# Substitutions in a nanobody against an Acidianus Brix domain-containing protein

The starting design is a 115-residue nanobody (VHH) modelled against a Brix domain-containing protein from Acidianus, possibly a single domain of it. Every structure and binding effect described here is computed, and none is measured.

Target sequence: MEEEKIARLLINLFPPQEKENLNIFVHKNEFIVINADLSNKKIRKYKGKVIKSKIVFSSERGPQLSINTRHIKNTLMPNKIGEFKEYSVWTSSNNKEPFILPLYELVKE

Starting nanobody: QVQLQESGGGLVQAGGSLRLSCAASGSISDDDVVTWYRQAPGKQREWVATMFSEDNLNYASSVEGRFTLSRDNAKNTVYLQMNSLKPEDTAVYYCNLIDEDGDYWGQGTQVTVSS

Co-folded model of the target and the binder:
Amino acid sequence: MEEEKIARLLINLFPPQEKENLNIFVHKNEFIVINADLSNKKIRKYKGKVIKSKIVFSSERGPQLSINTRHIKNTLMPNKIGEFKEYSVWTSSNNKEPFILPLYELVKE
Amino acid sequence: QVQLQESGGGLVQAGGSLRLSCAASGSISDDDVVTWYRQAPGKQREWVATMFSEDNLNYASSVEGRFTLSRDNAKNTVYLQMNSLKPEDTAVYYCNLIDEDGDYWGQGTQVTVSS
């Protein structure tokens, strides 16, 4: 599956809320999703894998969940905003003033 | 159709170690996701650990630092190394595999940790 198609699935599965900056990191079929509201220090992280018609993912230290891609809305469009290491980096077209969140900066808590 | 068989359970004293195996009847692809769950009598099933890939592992906080996932692709087997076992680790342990075609479960292996 193309990385752009994976990004589109993920922005519709984890859409950014009003104050959030969405970053989706995609490498092959693996992904990291970060929705960050830095003004309130609220971060929602997910990681996982796309396996054909399934997305298998977890929140940080949570159990794995799966969803069939047919159940995911397709109303939001992806924008590629750059690259980080081996990942292509994507956001939603409705994300105002997007910027790339470095993964290492977000692990500090 | 994939069949999974857990093994390596048994009775062990607190502080001891066990290695559980989850053997698959077919090939385990690098794209497959393997998860361990456990269930103690009278309790809900509890998530233990997930292998998204050999380099992408996720552990429940109750087991992190004590349990380690690994795989042997030549044997189509995923392992759960359980160290520093506690009585609260007593449960039937289940292996789950998600591939492109399905979601498969083993029959479980009993782990009993005595004080």

Residues are numbered sequentially along each chain, without an antibody numbering scheme.

The nanobody lies across several target strands and their neighbouring loops. In CDR2, F52 packs against target G48, V56 and F57, while S53, N56, L57 and N58 make hydrogen bonds to target residues including E30, K47 and S58. V33 of CDR1 and I98 of CDR3 also rest on target V56. Framework W47 covers the target loop from R61 to P63, and framework E64 forms a salt bridge with target R61.

Each step is compared with the parent, the best design up to that point.

## Step 1: I98T

Threonine replaces I98 in CDR3, which packs on target V56. The substitution is predicted to weaken binding.

The variant has no reliable placement on the target. Threonine keeps the branched shape but is shorter and more polar, so it probably covers the valine less well.

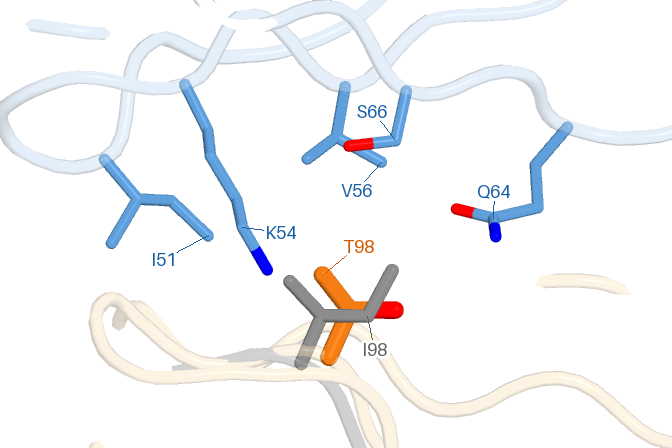
I98T near target K54, V56 and Q64, with the old side chain in gray, the new one in orange and target residues in blue. In every panel, a dashed line is a polar contact in that particular model; the text follows the consensus of the predictions, so the two can differ.

## Step 2: T35Y and F52K

T35 in CDR1 rests on target Q64. F52 in CDR2 packs on target G48, V56 and F57, and its backbone hydrogen-bonds to K49. With tyrosine and lysine in their places, the design is inferior by the score.

Its pose is uncertain. Tyrosine may crowd Q64, and lysine puts a charge on a largely nonpolar patch flanked by target lysines. Either could be responsible.

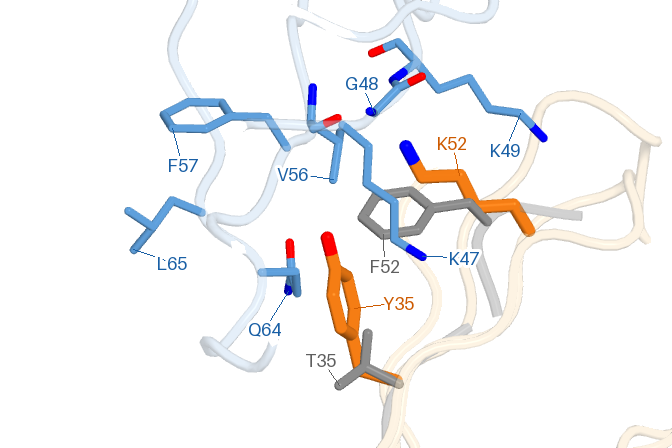
T35Y and F52K overlaid on the parent's pose, with target G48, K49, V56, F57 and Q64.

## Step 3: V33W

V33 in CDR1, another contact with target V56, becomes tryptophan. This is predicted to destabilize the complex.

No dependable pose emerges. Both residues are hydrophobic, so the likely problem is size: an indole ring needs much more room than valine.

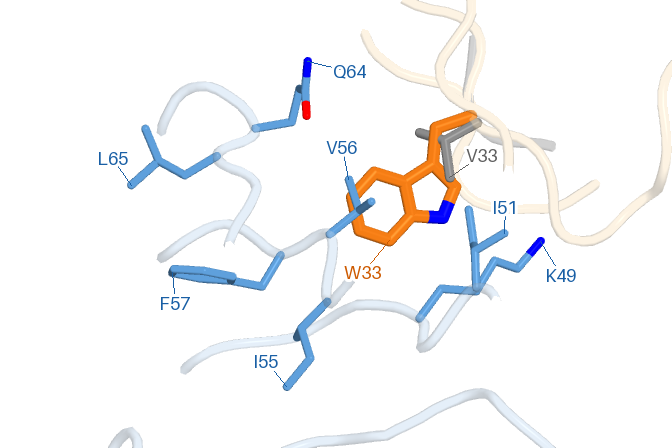
V33W overlaid on the parent's pose, near target K49, I51 and V56.

## Step 4: T50S and S53Y

Both substitutions fall in CDR2, where T50 only grazes target Q64 and S53 hydrogen-bonds to target E30. Binding is predicted to weaken.

The new contacts cannot be assigned with confidence. Serine at 50 removes just a methyl group, whereas tyrosine at 53 moves the hydroxyl far from its original position. The latter looks more disruptive, but the two are not tested apart.

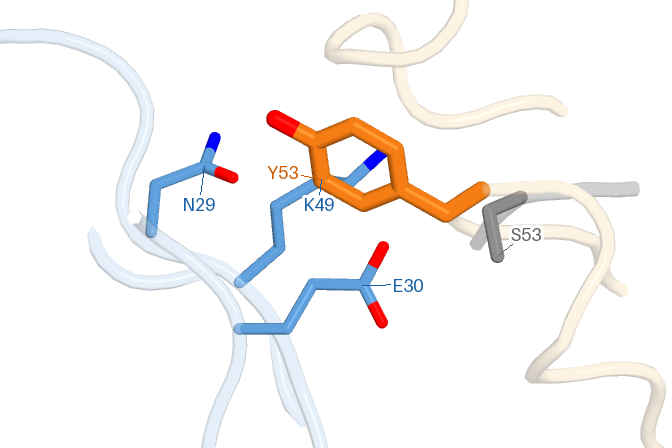
S53Y overlaid on the parent's pose, beside target N29, E30 and K49.

## Step 5: D32I

D32 in CDR1 makes only marginal contact with target K49. Isoleucine here is predicted to strengthen binding, and the variant becomes the parent.

The backbone of binder I32 now hydrogen-bonds to target K49, and binder N96 gains a hydrogen bond to target Q64. Two others disappear, from binder N56 to target K47 and from binder N58 to the target G62 backbone. Since the new bond at 32 uses the main chain, the benefit may be indirect, perhaps a better-seated CDR1 once one of three consecutive aspartates is gone.

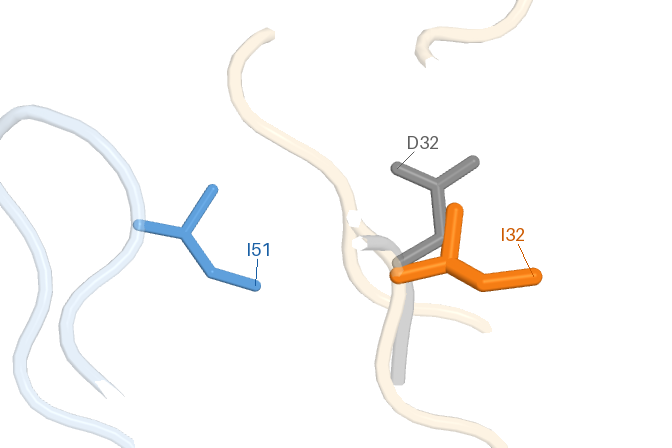
D32I shown with target I51.

## Step 6: N58Y

In the parent, N58 of CDR2 packs on target K47 and hydrogen-bonds to target S58 and the S59 backbone. The tyrosine variant is inferior by the score.

Y58 packs along target K47, S58, S59 and E60 and hydrogen-bonds to the K47 backbone. The broader contact apparently does not repay the loss of asparagine's bonds to S58 and S59.

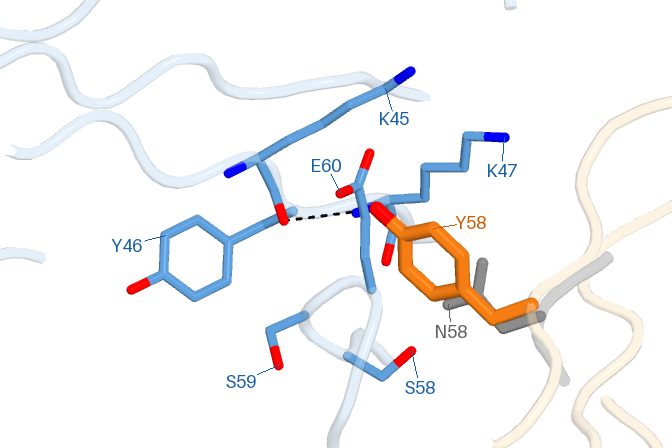
N58Y among target K47, S58, S59 and E60.

## Step 7: D31Y

Tyrosine replaces D31 in CDR1, which hydrogen-bonds to target N29 and forms a salt bridge with target K49. A large weakening of binding is predicted.

Y31 merely packs on N29. Elsewhere, binder V33 reaches target I51, and binder N58 bonds to the backbones of target R61 and G62. These gains seem too small to offset losing a carboxylate that serves two polar partners.

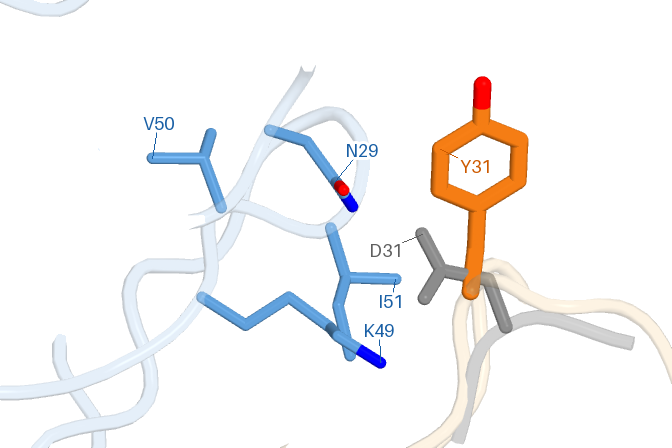
D31Y near target N29, K49 and I51.

## Step 8: S53N and N58R

This step alters two CDR2 residues: S53, bonded to target E30, and N58, which contacts target K47, S58 and S59. The pair is predicted to destabilize the complex severely.

The nanobody has no well-defined pose. Both replacements can donate hydrogen bonds, but their extra length may spoil the geometry, and arginine adds positive charge near target K47. Their separate effects are unknown.

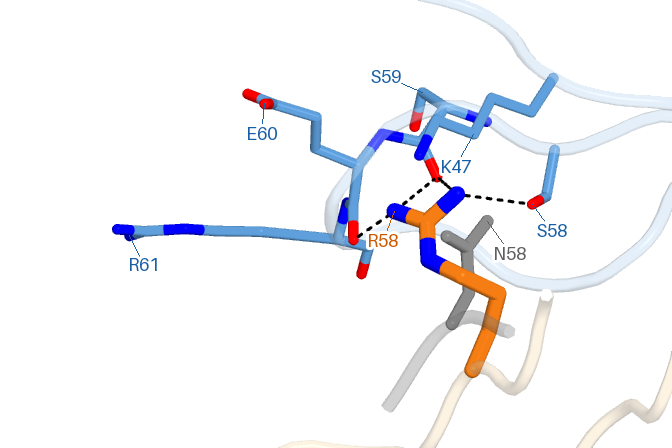
N58R beside target K47, S58, S59, E60 and R61.

## Step 9: I98K

CDR3 residue I98, still packed on target V56, changes to lysine. By the score, the result is far inferior to the parent.

No trustworthy pose is found. Lysine brings a charge to a hydrophobic contact, with target K54 nearby. Together with I98T, this suggests that the position prefers a nonpolar side chain.

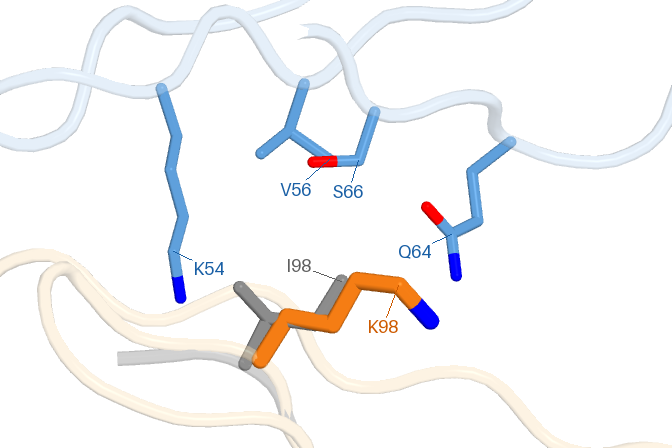
I98K overlaid on the parent's pose, with target K54, V56, Q64 and S66.

## Step 10: V33Q

Binder V33 packs on target K49 and V56 in this parent. Glutamine in its place is predicted to weaken binding greatly.

The placement is again unresolved. An amide pressed against valine would probably give up water without finding a hydrogen-bonding partner. With the tryptophan result, this points to limits on both polarity and bulk.

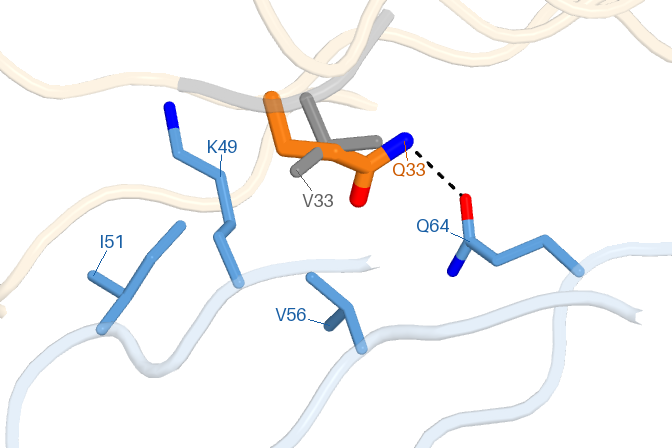
V33Q facing target K49, I51 and V56.

## Step 11: S53K and N58I

Lysine replaces binder S53, the partner of target E30, and isoleucine replaces binder N58, which contacts target K47, S58 and S59. The complex is predicted to be strongly destabilized.

The model gives no firm pose. Lysine could in principle pair with E30 but may be too long, and isoleucine has no side-chain group for hydrogen bonding. The loss cannot be assigned to either alone.

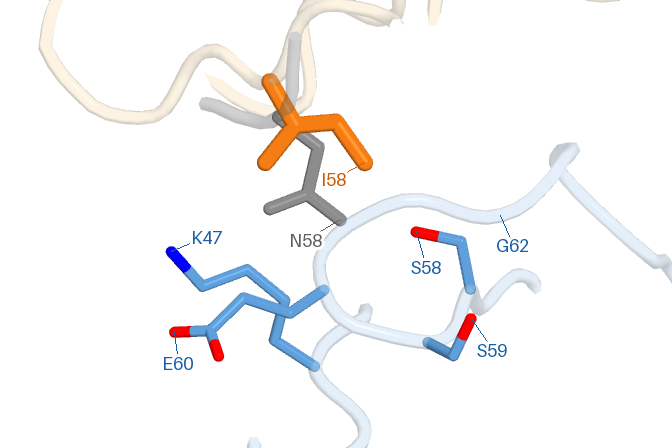
N58I near target K47, S58, S59 and E60.

## Step 12: F52N

Binder F52 packs on target K47, G48, V56 and F57, with a backbone hydrogen bond to K49. Changing it to asparagine is predicted to weaken binding sharply.

The variant cannot be placed reliably. Glycine has no side chain, so target G48 leaves a flat surface that suits a ring, and a small polar amide probably cannot cover it. This agrees with step 2 and shows that a change at 52 alone can be costly.

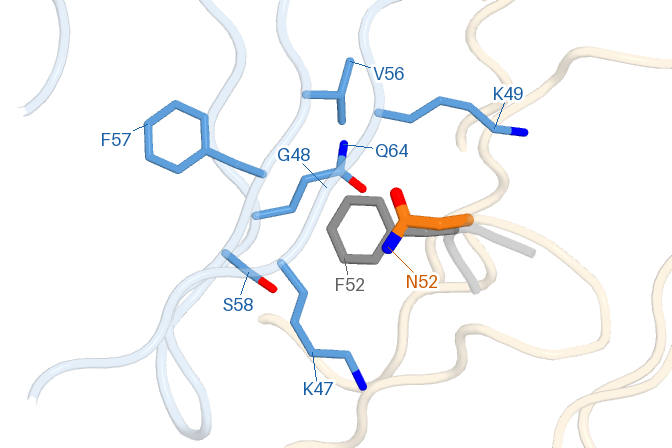
F52N over target K47, G48, K49, V56 and F57.

## Step 13: N56F

N56 in CDR2, which hydrogen-bonds to target E30 in the parent, becomes phenylalanine. The substitution is predicted to stabilize the complex and is carried forward alongside D32I.

F56 packs on target E30, F31, I32, K47 and G48, while the salt bridge from binder E64 to target R61 is lost. The ring likely buries a broad strand surface, including the nonpolar stems of the glutamate and lysine, which seems to outweigh the polar contacts given up.

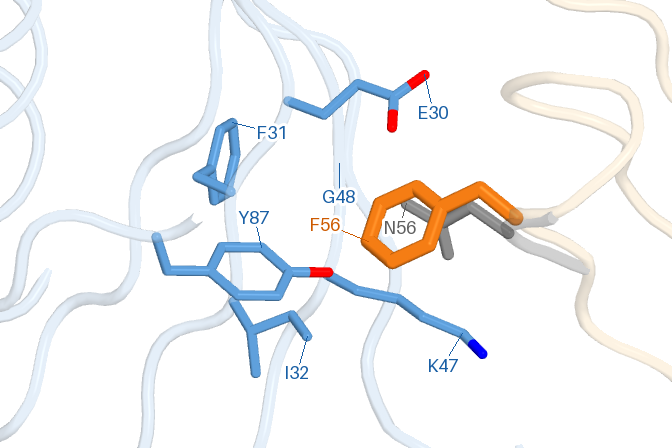
N56F against target E30, F31, I32, K47 and G48.

## Step 14: F56D

Aspartate replaces binder F56, which covers target E30, F31, I32, K47 and G48. This variant is far inferior by the score.

D56 packs on target K47 and forms a salt bridge with it, but also sits close to the like charge of E30. Binder S53 loses its bond to E30, and binder L57 its backbone bond to K47, although binder T50, F52 and N58 each gain a contact. Repulsion and lost packing probably outweigh the salt bridge.

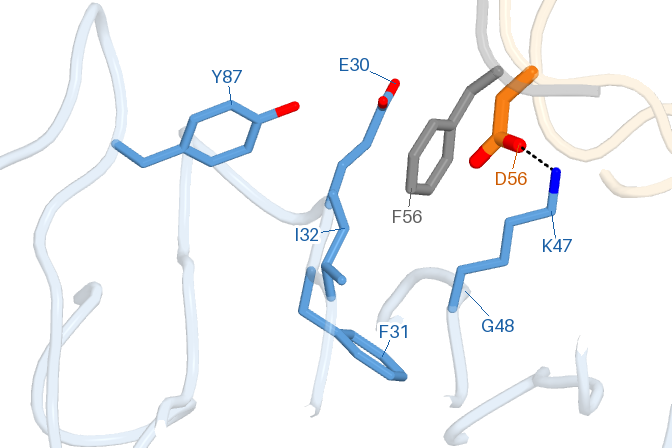
F56D with target E30, F31, I32 and K47.

## Step 15: V33I and D103E

V33 in CDR1 packs on target K49 and V56, while D103 in CDR3 has no consistent target contact. Together, the substitutions are predicted to strengthen binding greatly, and both enter the parent.

I33 keeps valine's contacts and adds target I51, whereas E103 only brushes target K54. Binder W47 shifts from target R61 and P63 to S58, S59 and Q64, and binder F52 leaves target F57. One extra carbon plausibly fills space at 33 without tryptophan's bulk or glutamine's polarity, but neither substitution is tested alone, so the gain belongs to the pair.

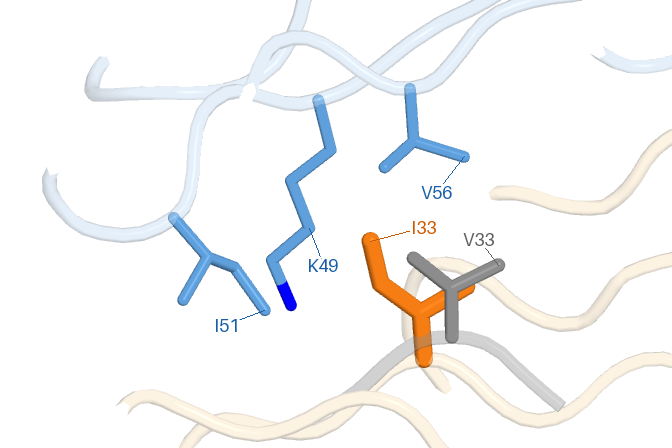
V33I against target K49, I51 and V56.

## Step 16: S53D and G102S

S53 in CDR2 hydrogen-bonds to target E30, and G102 in CDR3 lightly touches target K54. With aspartate and serine in their places, a major destabilization of the complex is predicted.

No convincing pose results. Aspartate would face the negative charge of E30, and serine may restrict a loop shape that glycine allows. Either or both could contribute.

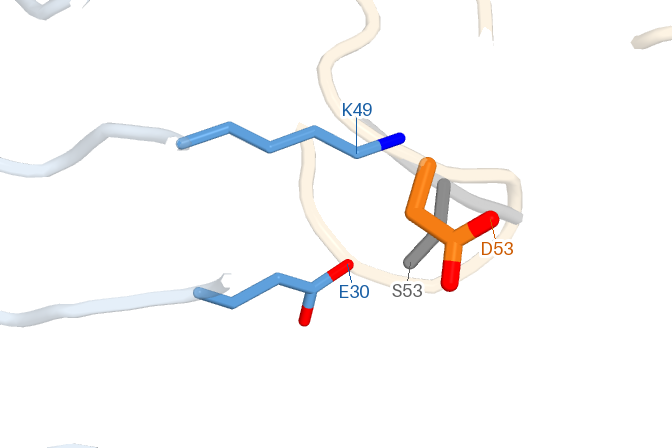
S53D near target E30 and K49.

## Step 17: F56I

Binder F56, packed on target E30, F31, I32 and K47, changes to isoleucine. Binding is predicted to be much weaker.

I56 retains only E30 and K47. Binder W47 slips from target S58, S59 and E60 to R61, while binder F52 regains target F57 and binder N58 bonds to the target S59 backbone. Hydrophobicity alone appears insufficient at 56, as isoleucine lacks the ring's reach to target F31 and I32.

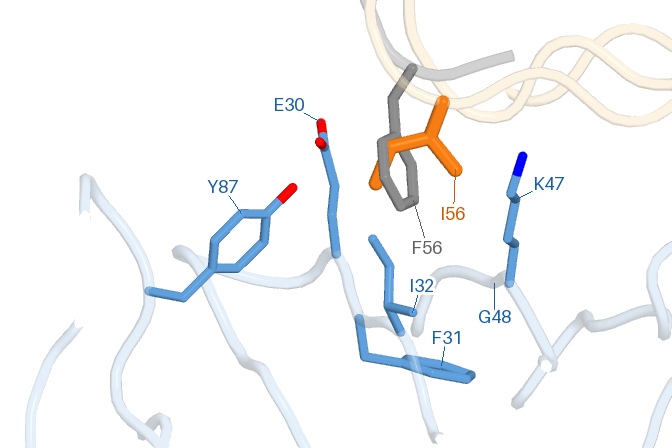
F56I beside target E30, F31, I32 and K47.

## Step 18: T35R

Arginine replaces T35 in CDR1, which hydrogen-bonds to target Q64 in the parent. The design is markedly inferior by the score.

Its pose is indeterminate. A long, charged side chain probably does not fit where threonine meets Q64, and crowding would also be consistent with the tyrosine in step 2.

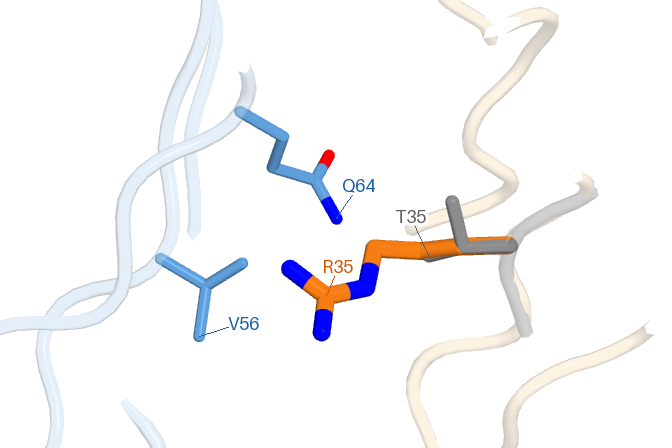
T35R overlaid on the parent's pose, near target V56 and Q64.

## The final design

The best design comes from step 15 and carries D32I, V33I, N56F and D103E. It is predicted to bind much more strongly than the start, and its interface is modelled with confidence.

Final nanobody: QVQLQESGGGLVQAGGSLRLSCAASGSISDDIIVTWYRQAPGKQREWVATMFSEDFLNYASSVEGRFTLSRDNAKNTVYLQMNSLKPEDTAVYYCNLIDEDGEYWGQGTQVTVSS

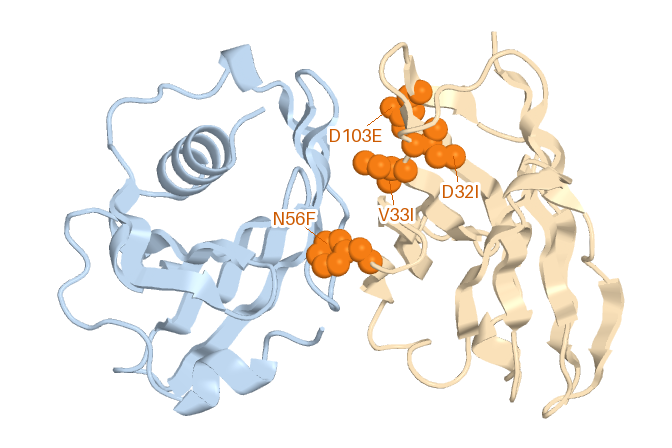
The final complex, with the target in pale blue, the binder in pale orange and side chains that differ from the start as orange spheres.

## What this target wants from a binder

The predictions favor nonpolar packing on the target's strands: aromatic rings at binder 52, over target G48 and V56, and at binder 56, over target E30, F31, I32 and K47. A medium-sized aliphatic residue suits binder 33, where isoleucine spans target K49, I51 and V56. Isoleucine is also preferred over aspartate at 32, and over threonine or lysine at 98, although 98 is not among the final design's main contacts. Framework W47, never varied, covers the target stretch from S58 to Q64.

Around this packing, the predictions favor short polar side chains: binder D31 for target N29 and K49, T35 for target Q64, and N58 for target S58. Binder S53 for target E30 also looks worth keeping, though it is only ever changed in pairs. Backbone bonds from binder 32, 52 and 57 to target K49 and K47 add to the interface.

The changes to avoid are long or bulky replacements at those polar positions, polar residues at 33, 52 or 98, tryptophan at 33, a smaller side chain at 56, and negative charge next to target E30.